Designing a minibinder against an actinomycete N-acetyltransferase

The target, [ribosomal protein bS18]-alanine N-acetyltransferase from an Actinomycetes bacterium: MITYRAMIALDIPVVASLEKEIFKDDPWSMGQFKEEVSNNGITRHYLVACDAQHQIVGWAGALCAADGANTDILTIAVVPELRMRGIARHMLTSLIDWAYTKNSPQIFLEVEKNNQPAQALYISEGFEIISQRPDYYGAGIDALVMSKVLT

The starting binder, 90 residues long: EEISDEEVLFIYSLFRDSDEDLYEEYGIDDGEEPSEDALRIIRENVKQMIKTIKDEDVDELKEAFELSEDEIKELFSIFRKYGGDFDYDR

The predicted pose of the binder on its target:
């Protein structure tokens, strides 16, 4: 049984270390996670997914600078061995729900052009591809910009 | 040998933010001891931290959380006691 809760500062060393294993080319640092978590409940909504032994197996987070502003999904990750079990979808739904509470007109994300499982998830939740950013993740590694209208 | 409550709470204190909502749900206020349920969660997170953190992360961890030299030494003393593979004196 997977449980979900707010990300706290104690989680950051584990999350950052797992982040380095998942995103080998450009992982977030502990300092970056700390900056996000310090604004949790204000302009940020960051959560962790935990297994039955309370081990962190996923995390996600979004930014909304003010009531009525658009929401940006900044990260969604699940450890490889637990993918395709609805964990990412649950966290995505939590971020979308949070965006509604912020009165966001739209919610945005960037995703690697070649990450077809992630794109399929976002499309199934009502996101559409709105543009492409060349070399966003490095030379030859393009991003798709996707958005969902919430109004 | 299982990590003691005192060691868990010391580690928690290094990372605690007084406004964290999880600990409000479990009845933890500023300066109070966590509930038994909160302590269980904190303990398992600390155990995962001991297993997950690598020697190369020490400087980043110290900098990100602004730990004193004494604090980082104590932290990794605990990690080594419970199976962490760290050389704090680097």
């Amino acid at each position: 049984m997977i449980t979900y809760r707010a990300m706290i500062a104690l989680d950051i060393p584990v999350v950052a270390s797992l982040e380095k294993e998942i995103f080998k080319d450009d992982p977030w640092s502990m300092g970056q996670f700390k900056e996000e978590v310090s604004n949790n409940g204000i302009t940020r909504h960051y959560l962790v997914a935990c297994d039955a032994q309370h081990q962190i197996v996923g995390w996600a987070g979004a930014l909304c600078a003010a009531d009525g502003a658009n929401t940006d999904i900044l990260t969604i990750a699940v450890v490889p061995e637990l993918r395709m079990r609805g964990i990412a979808r649950h966290m995505l739904t939590s971020l979308i729900d949070w965006a509604y509470t912020k009165n966001s007109p739209q919610i945005f994300l960037e995703v690697e052009k070649n990450n077809q499982p992630a794109q399929a998830l976002y499309i199934s939740e009502g996101f559409e591809i709105i543009s492409q950013r060349p070399d966003y993740y490095g030379a030859g590694i393009d991003a798709l910009v996707m958005s969902k209208v919430l109004t | 040998e299982e990590i003691s409550d005192e060691e868990v709470l010391f580690i928690y204190s290094l990372f605690r933010d007084s406004d964290e909502d999880l600990y409000e749900e479990y009845g933890i206020d500023d300066g109070e001891e966590p509930s038994e349920d909160a302590l269980r969660i904190i303990r398992e997170n600390v155990k995962q931290m001991i297993k997950t953190i690598k020697d190369e992360d020490v400087d980043e961890l110290k900098e990100a959380f602004e730990l004193s030299e004494d604090e980082i030494k104590e932290l990794f003393s605990i990690f080594r006691k419970y199976g962490g593979d760290f050389d704090y004196d680097r």

The site centres on a nonpolar stretch of the target: Ile8, Ala9, Leu10, Ile12, Pro13 and Val14. The binder's third helix also meets the target's His54–Ile56 loop, while its fourth reaches target Lys20, Met30 and Lys34. All structures and outcomes here are computed, not measured. Below, residues belong to the binder unless marked as the target's, and the template is the best design so far.

1. Q: Tyr12 grazes target Leu10, and the backbone of Thr52, in helix 3, hydrogen-bonds to target Ser17. What do Tyr12→Met and Thr52→Leu do together? A: The variant comes out ahead in the prediction and becomes the template. Met12 remains marginal, while Leu52 settles against target Val14, Ser17 and Leu18. Covering this largely nonpolar patch probably outweighs the loss of Lys54's salt bridge to target Glu21, though neither substitution is tested alone.

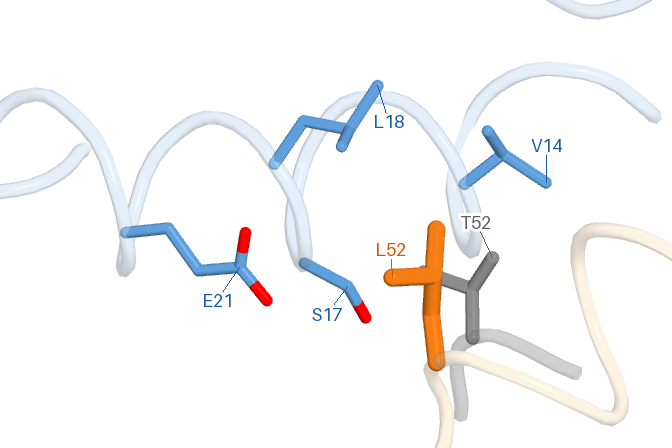
Thr52→Leu beside target Val14, Ser17, Leu18 and Glu21, with the old side chain gray, the new one orange and the target's residues blue. Dashes in these pictures mark polar contacts in a single prediction; some don't hold up in repeat predictions, and the text doesn't count them.

2. Q: Glu25, in helix 2, rests against target Arg5. How does Glu25→Val fare? A: The prediction puts it about level, so the template stays. Valine touches target Arg5 and Ile8, but Ile42 and Asn45 lose contact with target Leu10. The gain and the losses may cancel.

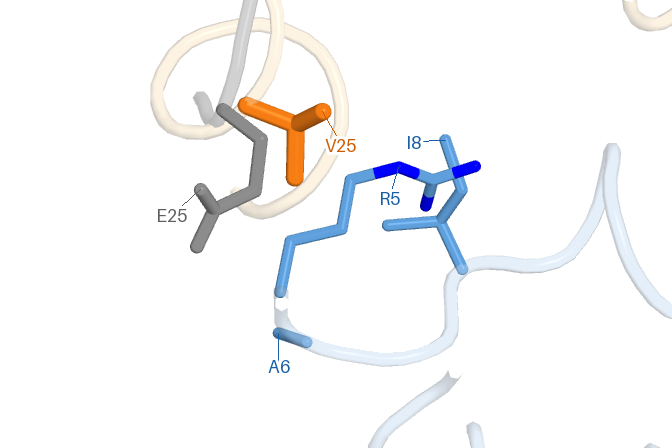
Glu25→Val with target Arg5, Ala6 and Ile8.

3. Q: Tyr26, in helix 2, hydrogen-bonds to target Arg5 and touches target Ile8. Leu61, in helix 4, lies against target Pro13 and Met30. What follows from Tyr26→Asp with Leu61→Val? A: The variant roughly ties in the prediction and is not kept. Asp26 has no lasting contact, and the shorter Val61 reaches only target Met30. Met49 regains an earlier contact with target Leu10, but the contacts do not clearly explain why the losses cost so little.

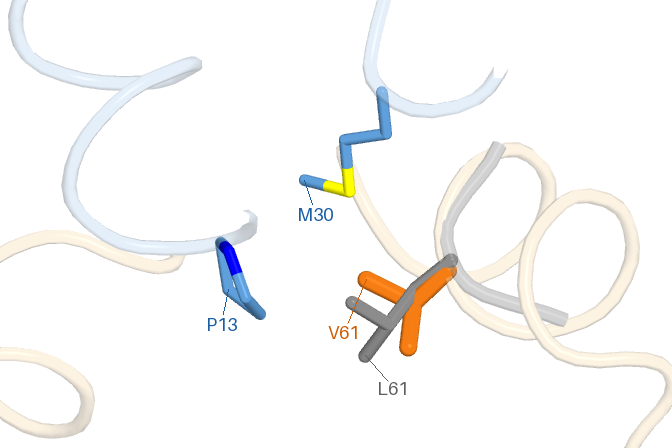
Leu61→Val with target Pro13 and Met30.

4. Q: In helix 3, Gln48 lies against target Val14, Gln55 and Ile56, hydrogen-bonding to the backbone of the last. Met49 covers target Pro13 and Val14. What happens with Gln48→Leu and Met49→Val? A: This pair comes out far behind in the prediction. Leu48 loses target Ile56, and Val49 touches only target Pro13. Leucine has no amide to pair with the target's backbone, and valine lacks methionine's reach, so either could be responsible.

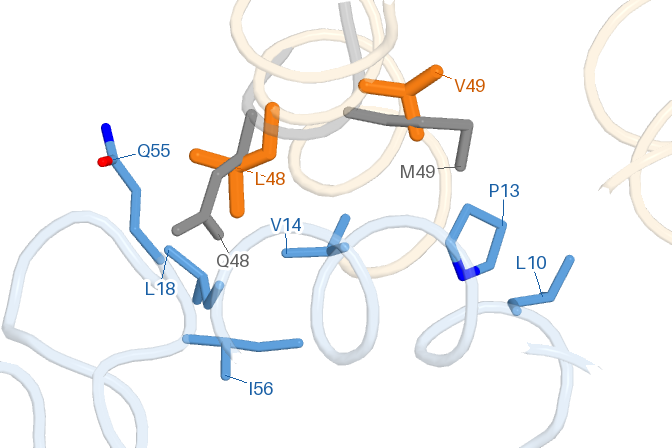
Gln48→Leu and Met49→Val with target Pro13, Val14, Gln55 and Ile56.

5. Q: In helix 4, Glu60 forms a salt bridge with target Lys20, touches target Ser29 and hydrogen-bonds to the backbone of target Met30. Ala64 touches that methionine, and its backbone bonds to target Lys34. How do Glu60→Phe and Ala64→Asn compare? A: They come out behind in the prediction. Phe60 only brushes target Met30, while Asn64 adds a hydrogen bond to the backbone of target Gly31. Losing glutamate's polar contacts is a plausible cause, although the asparagine may contribute.

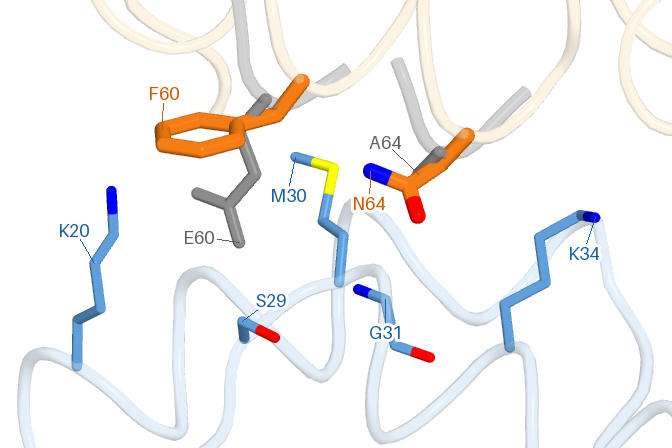
Glu60→Phe and Ala64→Asn with target Lys20, Ser29, Met30, Gly31 and Lys34.

6. Q: Asp17, in the loop after helix 1, makes no consistent contact with the target. What does Asp17→Leu do? A: In the prediction it comes out ahead, and it is carried forward in the template. Leu17 lies against target Ile8 and Ala9, and Asp21 now meets that isoleucine too. The likely reason is that leucine can shield these nonpolar residues from water, whereas a charged aspartate prefers to stay solvated.

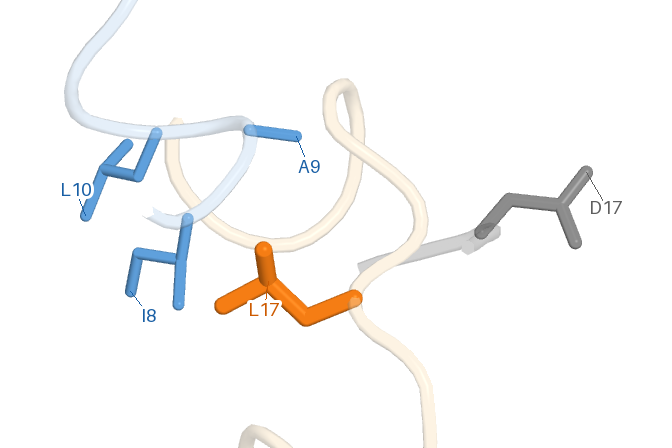
Asp17→Leu with target Ile8, Ala9 and Leu10, the old binder laid onto the new pose.

7. Q: Phe15, in helix 1, covers target Ala9, Leu10 and Pro13, and Met49 here touches target Leu10, Pro13 and Val14. What is the effect of Phe15→Leu with Met49→Gln? A: The variant falls behind in the prediction. Leu15 keeps only target Leu10. Gln49 still touches target Pro13 and Val14, and hydrogen-bonds to the backbone of target Leu10. That bond probably cannot repay the reduced hydrophobic cover at the centre of the site.

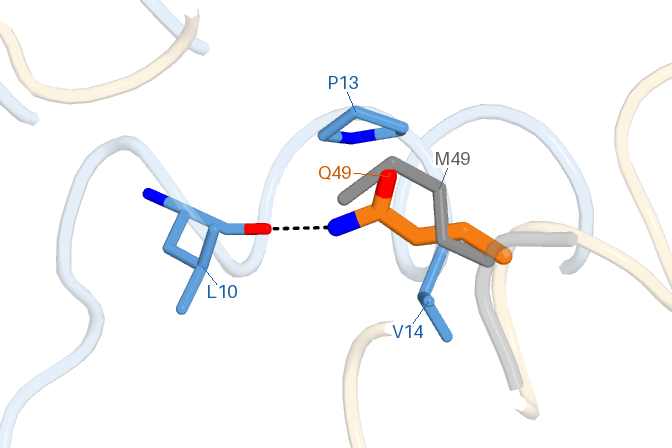
Met49→Gln with target Leu10, Pro13 and Val14.

8. Q: The loop residue Arg16 has no regular partner on the target. Glu44, in helix 3, leans on target His54, and its backbone bonds to target Gln55. Where do Arg16→Ser and Glu44→Asp leave the design? A: They leave it behind the template in the prediction. Ser16 stays clear of the target, and Asp44 adds contact with target Gln53 and a hydrogen bond to target His54. Phe65 loses target Lys34, but the local contacts offer no explanation.

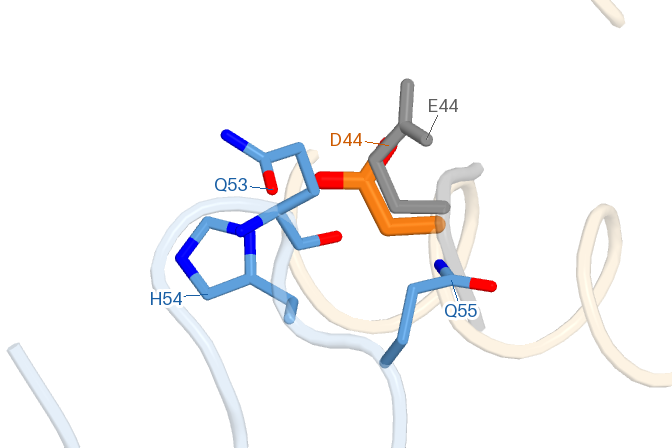
Glu44→Asp with target Gln53, His54 and Gln55.

9. Q: With Glu44 again starting against target His54 and Gln55, what does Glu44→Asn do alone? A: It comes out behind in the prediction. Asn44 keeps those contacts and adds a hydrogen bond to the backbone of target Gln53. Asparagine and aspartate are both shorter than glutamate, so length may matter in a way the contacts do not reveal.

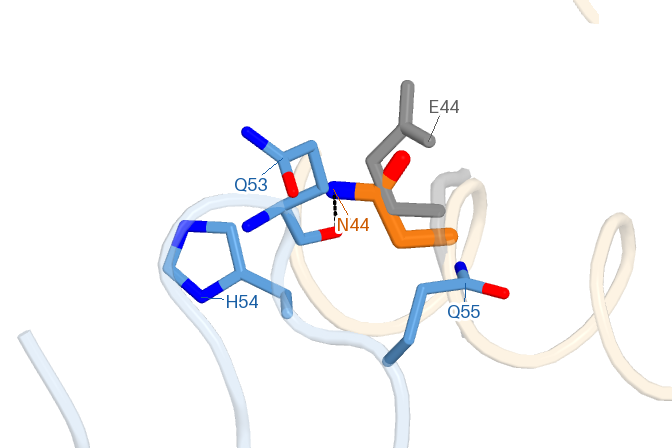
Glu44→Asn with target Gln53, His54 and Gln55.

10. Q: Leu39, in helix 3, has no stable target contact, and Ala64 meets target Met30 and Lys34. What comes of Leu39→Lys with Ala64→Val? A: The prediction places the variant behind. Lys39 finds no partner, while Val64 presses against target Met30, Gly31 and Lys34. Elsewhere, Leu17 loses target Ala9, Asp21 loses target Ile8, and Glu44 loses its bond to target Gln55. Extra bulk at position 64 may shift the binder, though Lys39 cannot be ruled out.

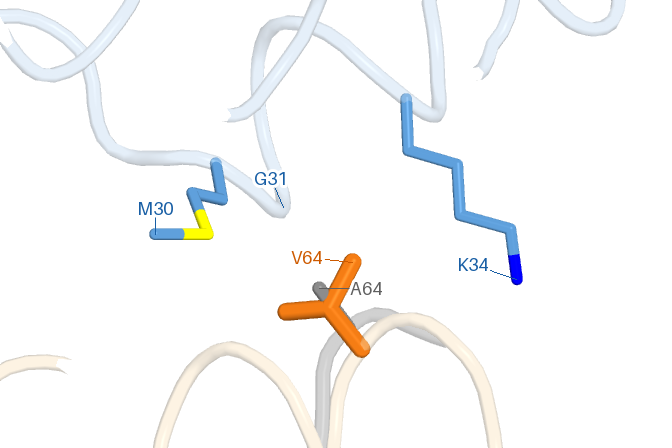
Ala64→Val with target Met30, Gly31 and Lys34.

11. Q: Asn45, in helix 3, only skims target Arg5, Leu10, Val14 and His54, while Gln48 engages target Val14, Gln55 and Ile56. How does Asn45→Tyr with Gln48→Val fare? A: It ends up far behind in the prediction. Tyr45 touches target Leu10, Asp11 and Val14 and bonds to the backbone there, but Val48 retains only target Val14. Glu44 also leaves target His54. Losing hold of the target's loop is a likely cause, and the bulky tyrosine may displace its neighbours.

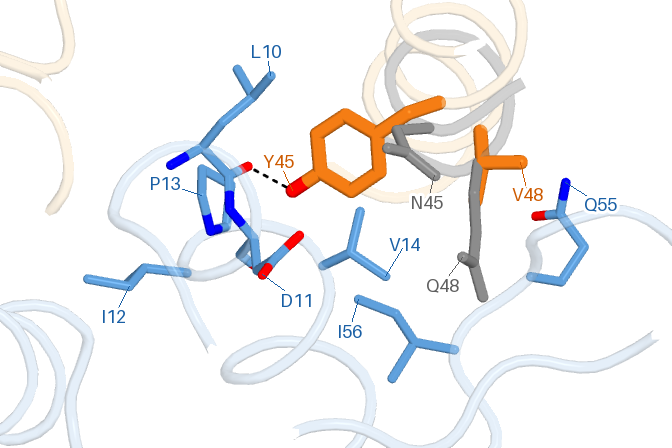
Asn45→Tyr and Gln48→Val with target Leu10, Asp11, Val14, Gln55 and Ile56.

12. Q: Asp21, in helix 2, touches target Ile8, and Ile41, in helix 3, touches target His54. What do Asp21→Ser and Ile41→Val do? A: Together they come out far behind in the prediction. The variant cannot be placed reliably on the target, so its contacts are unknown. Both side chains shrink, and valine favors helices less than isoleucine does, but any explanation is conjecture.

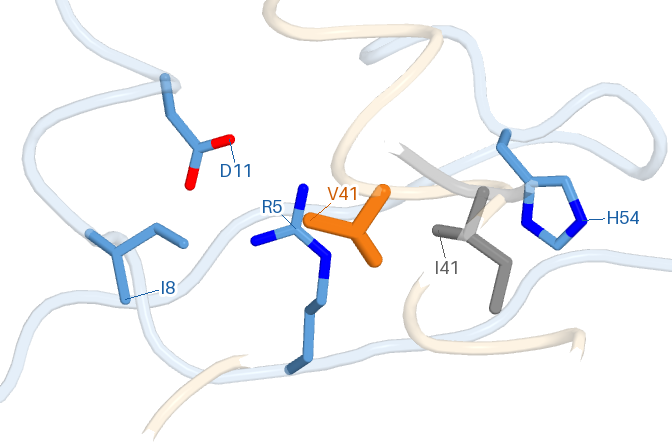
Ile41→Val with target Arg5, Ile8, Asp11 and His54, the variant laid onto the template's pose.

13. Q: Glu44 contacts target His54 and Gln55. What does Glu44→Asp do when Arg16 is left in place? A: This variant lands behind in the prediction. Asp44 makes the same added contacts with target Gln53 and His54 as in variant 8, and is enough to set the design back without Ser16. Since the charge is unchanged, the shorter side chain or its poorer fit to a helix may be responsible. Both ideas also apply to asparagine.

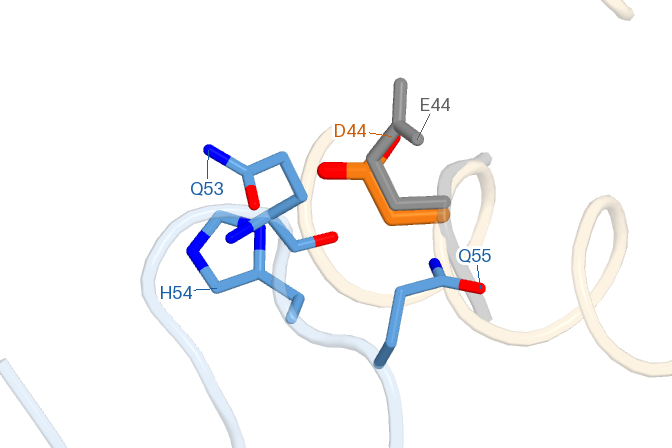
Glu44→Asp beside target Gln53, His54 and Gln55.

14. Q: Asp57, in helix 4, forms a salt bridge with target Lys20 and touches target Met30. What follows from Asp57→Met? A: Variant and template come out about even in the prediction, and Asp57 stays. Met57 lies along target Ser17, Lys20 and Met30. Its packing may make up for the salt bridge, particularly as Glu60 still pairs with that lysine.

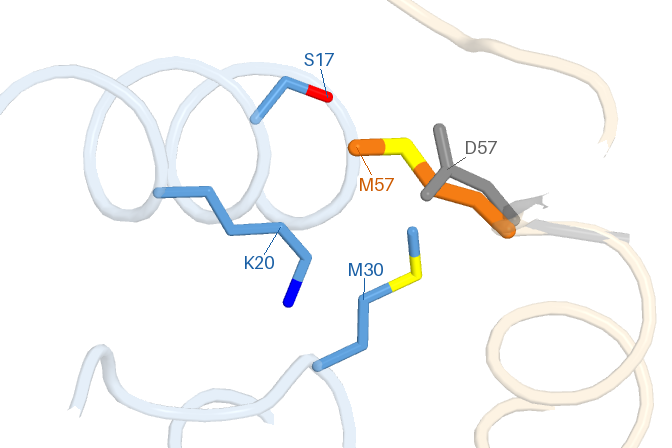
Asp57→Met with target Ser17, Lys20 and Met30.

15. Q: Gln48 touches target Val14, Gln55 and Ile56 and bonds to the loop's backbone, and Ala64 meets target Met30 and Lys34. How does Gln48→Met with Ala64→Val compare? A: The prediction leaves it far behind. Met48 preserves the packing but not the hydrogen bond. Val64 again meets target Met30, Gly31 and Lys34, and Glu60 loses its salt bridge. The setback exceeds that of variant 10, which shares Val64, suggesting that the amide of Gln48 matters.

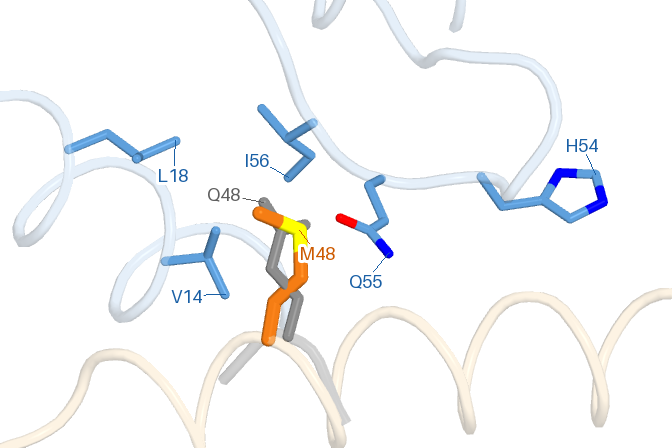
Gln48→Met with target Val14, Gln55 and Ile56.

16. Q: Leu17 covers target Ile8 and Ala9, while Ala64 touches target Met30 and bonds through its backbone to target Lys34. What happens with Leu17→Phe and Ala64→Phe? A: The pair comes out far behind in the prediction. Phe17 keeps only target Ala9. Phe64 touches target Ile12, Met30 and Lys34 without the backbone bond, and Phe65 loses target Ile12 and Lys34. The new ring may crowd out Phe65, though the effects of the two substitutions cannot be separated.

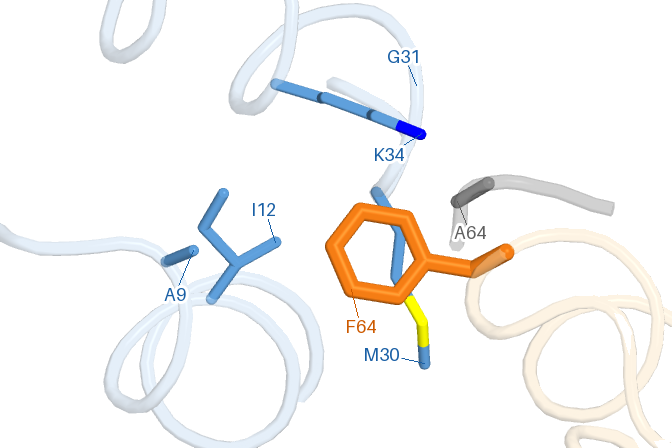
Ala64→Phe with target Ile12, Met30, Gly31 and Lys34.

The best design overall is variant 6, which carries Tyr12→Met, Asp17→Leu and Thr52→Leu. It comes out ahead of the start in the prediction, with a confidently modelled interface.

Its sequence: EEISDEEVLFIMSLFRLSDEDLYEEYGIDDGEEPSEDALRIIRENVKQMIKLIKDEDVDELKEAFELSEDEIKELFSIFRKYGGDFDYDR

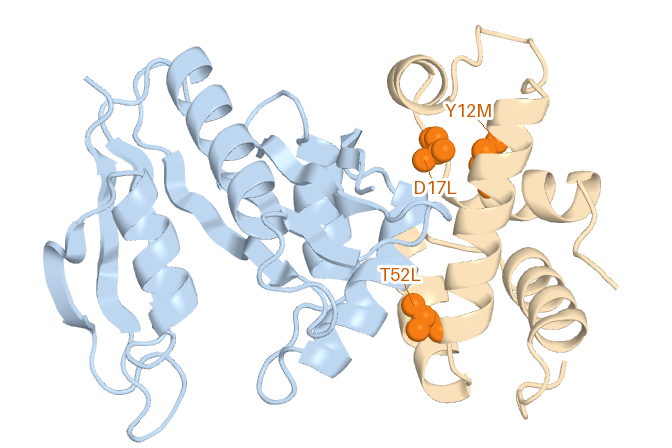
The whole final complex, with the target pale blue, the binder pale orange and the side chains that differ from the start as orange spheres.

The predictions favor hydrophobic cover along the target's Ile8–Leu18 stretch. Leu17 over target Ile8 and Ala9 has the most direct support, while paired substitutions point to Phe15 and Met49 in the centre and Leu52 by target Val14 and Leu18. Around this core, they favor glutamine at 48, bonded to the backbone of target Ile56, and glutamates at 44 and 60, beside target His54 and Lys20 respectively. Position 64 appears to suit a small alanine, although the evidence at 48, 60 and 64 also comes only from pairs. Positions 25, 26, 57 and 61 tolerate the changes tried.

The predictions disfavor shortening Glu44, making Gln48 or Glu60 nonpolar, enlarging Ala64, and trimming Asp21 and Ile41 together. Added hydrogen bonds alone are a poor guide here, since several variants gain them and still come out behind.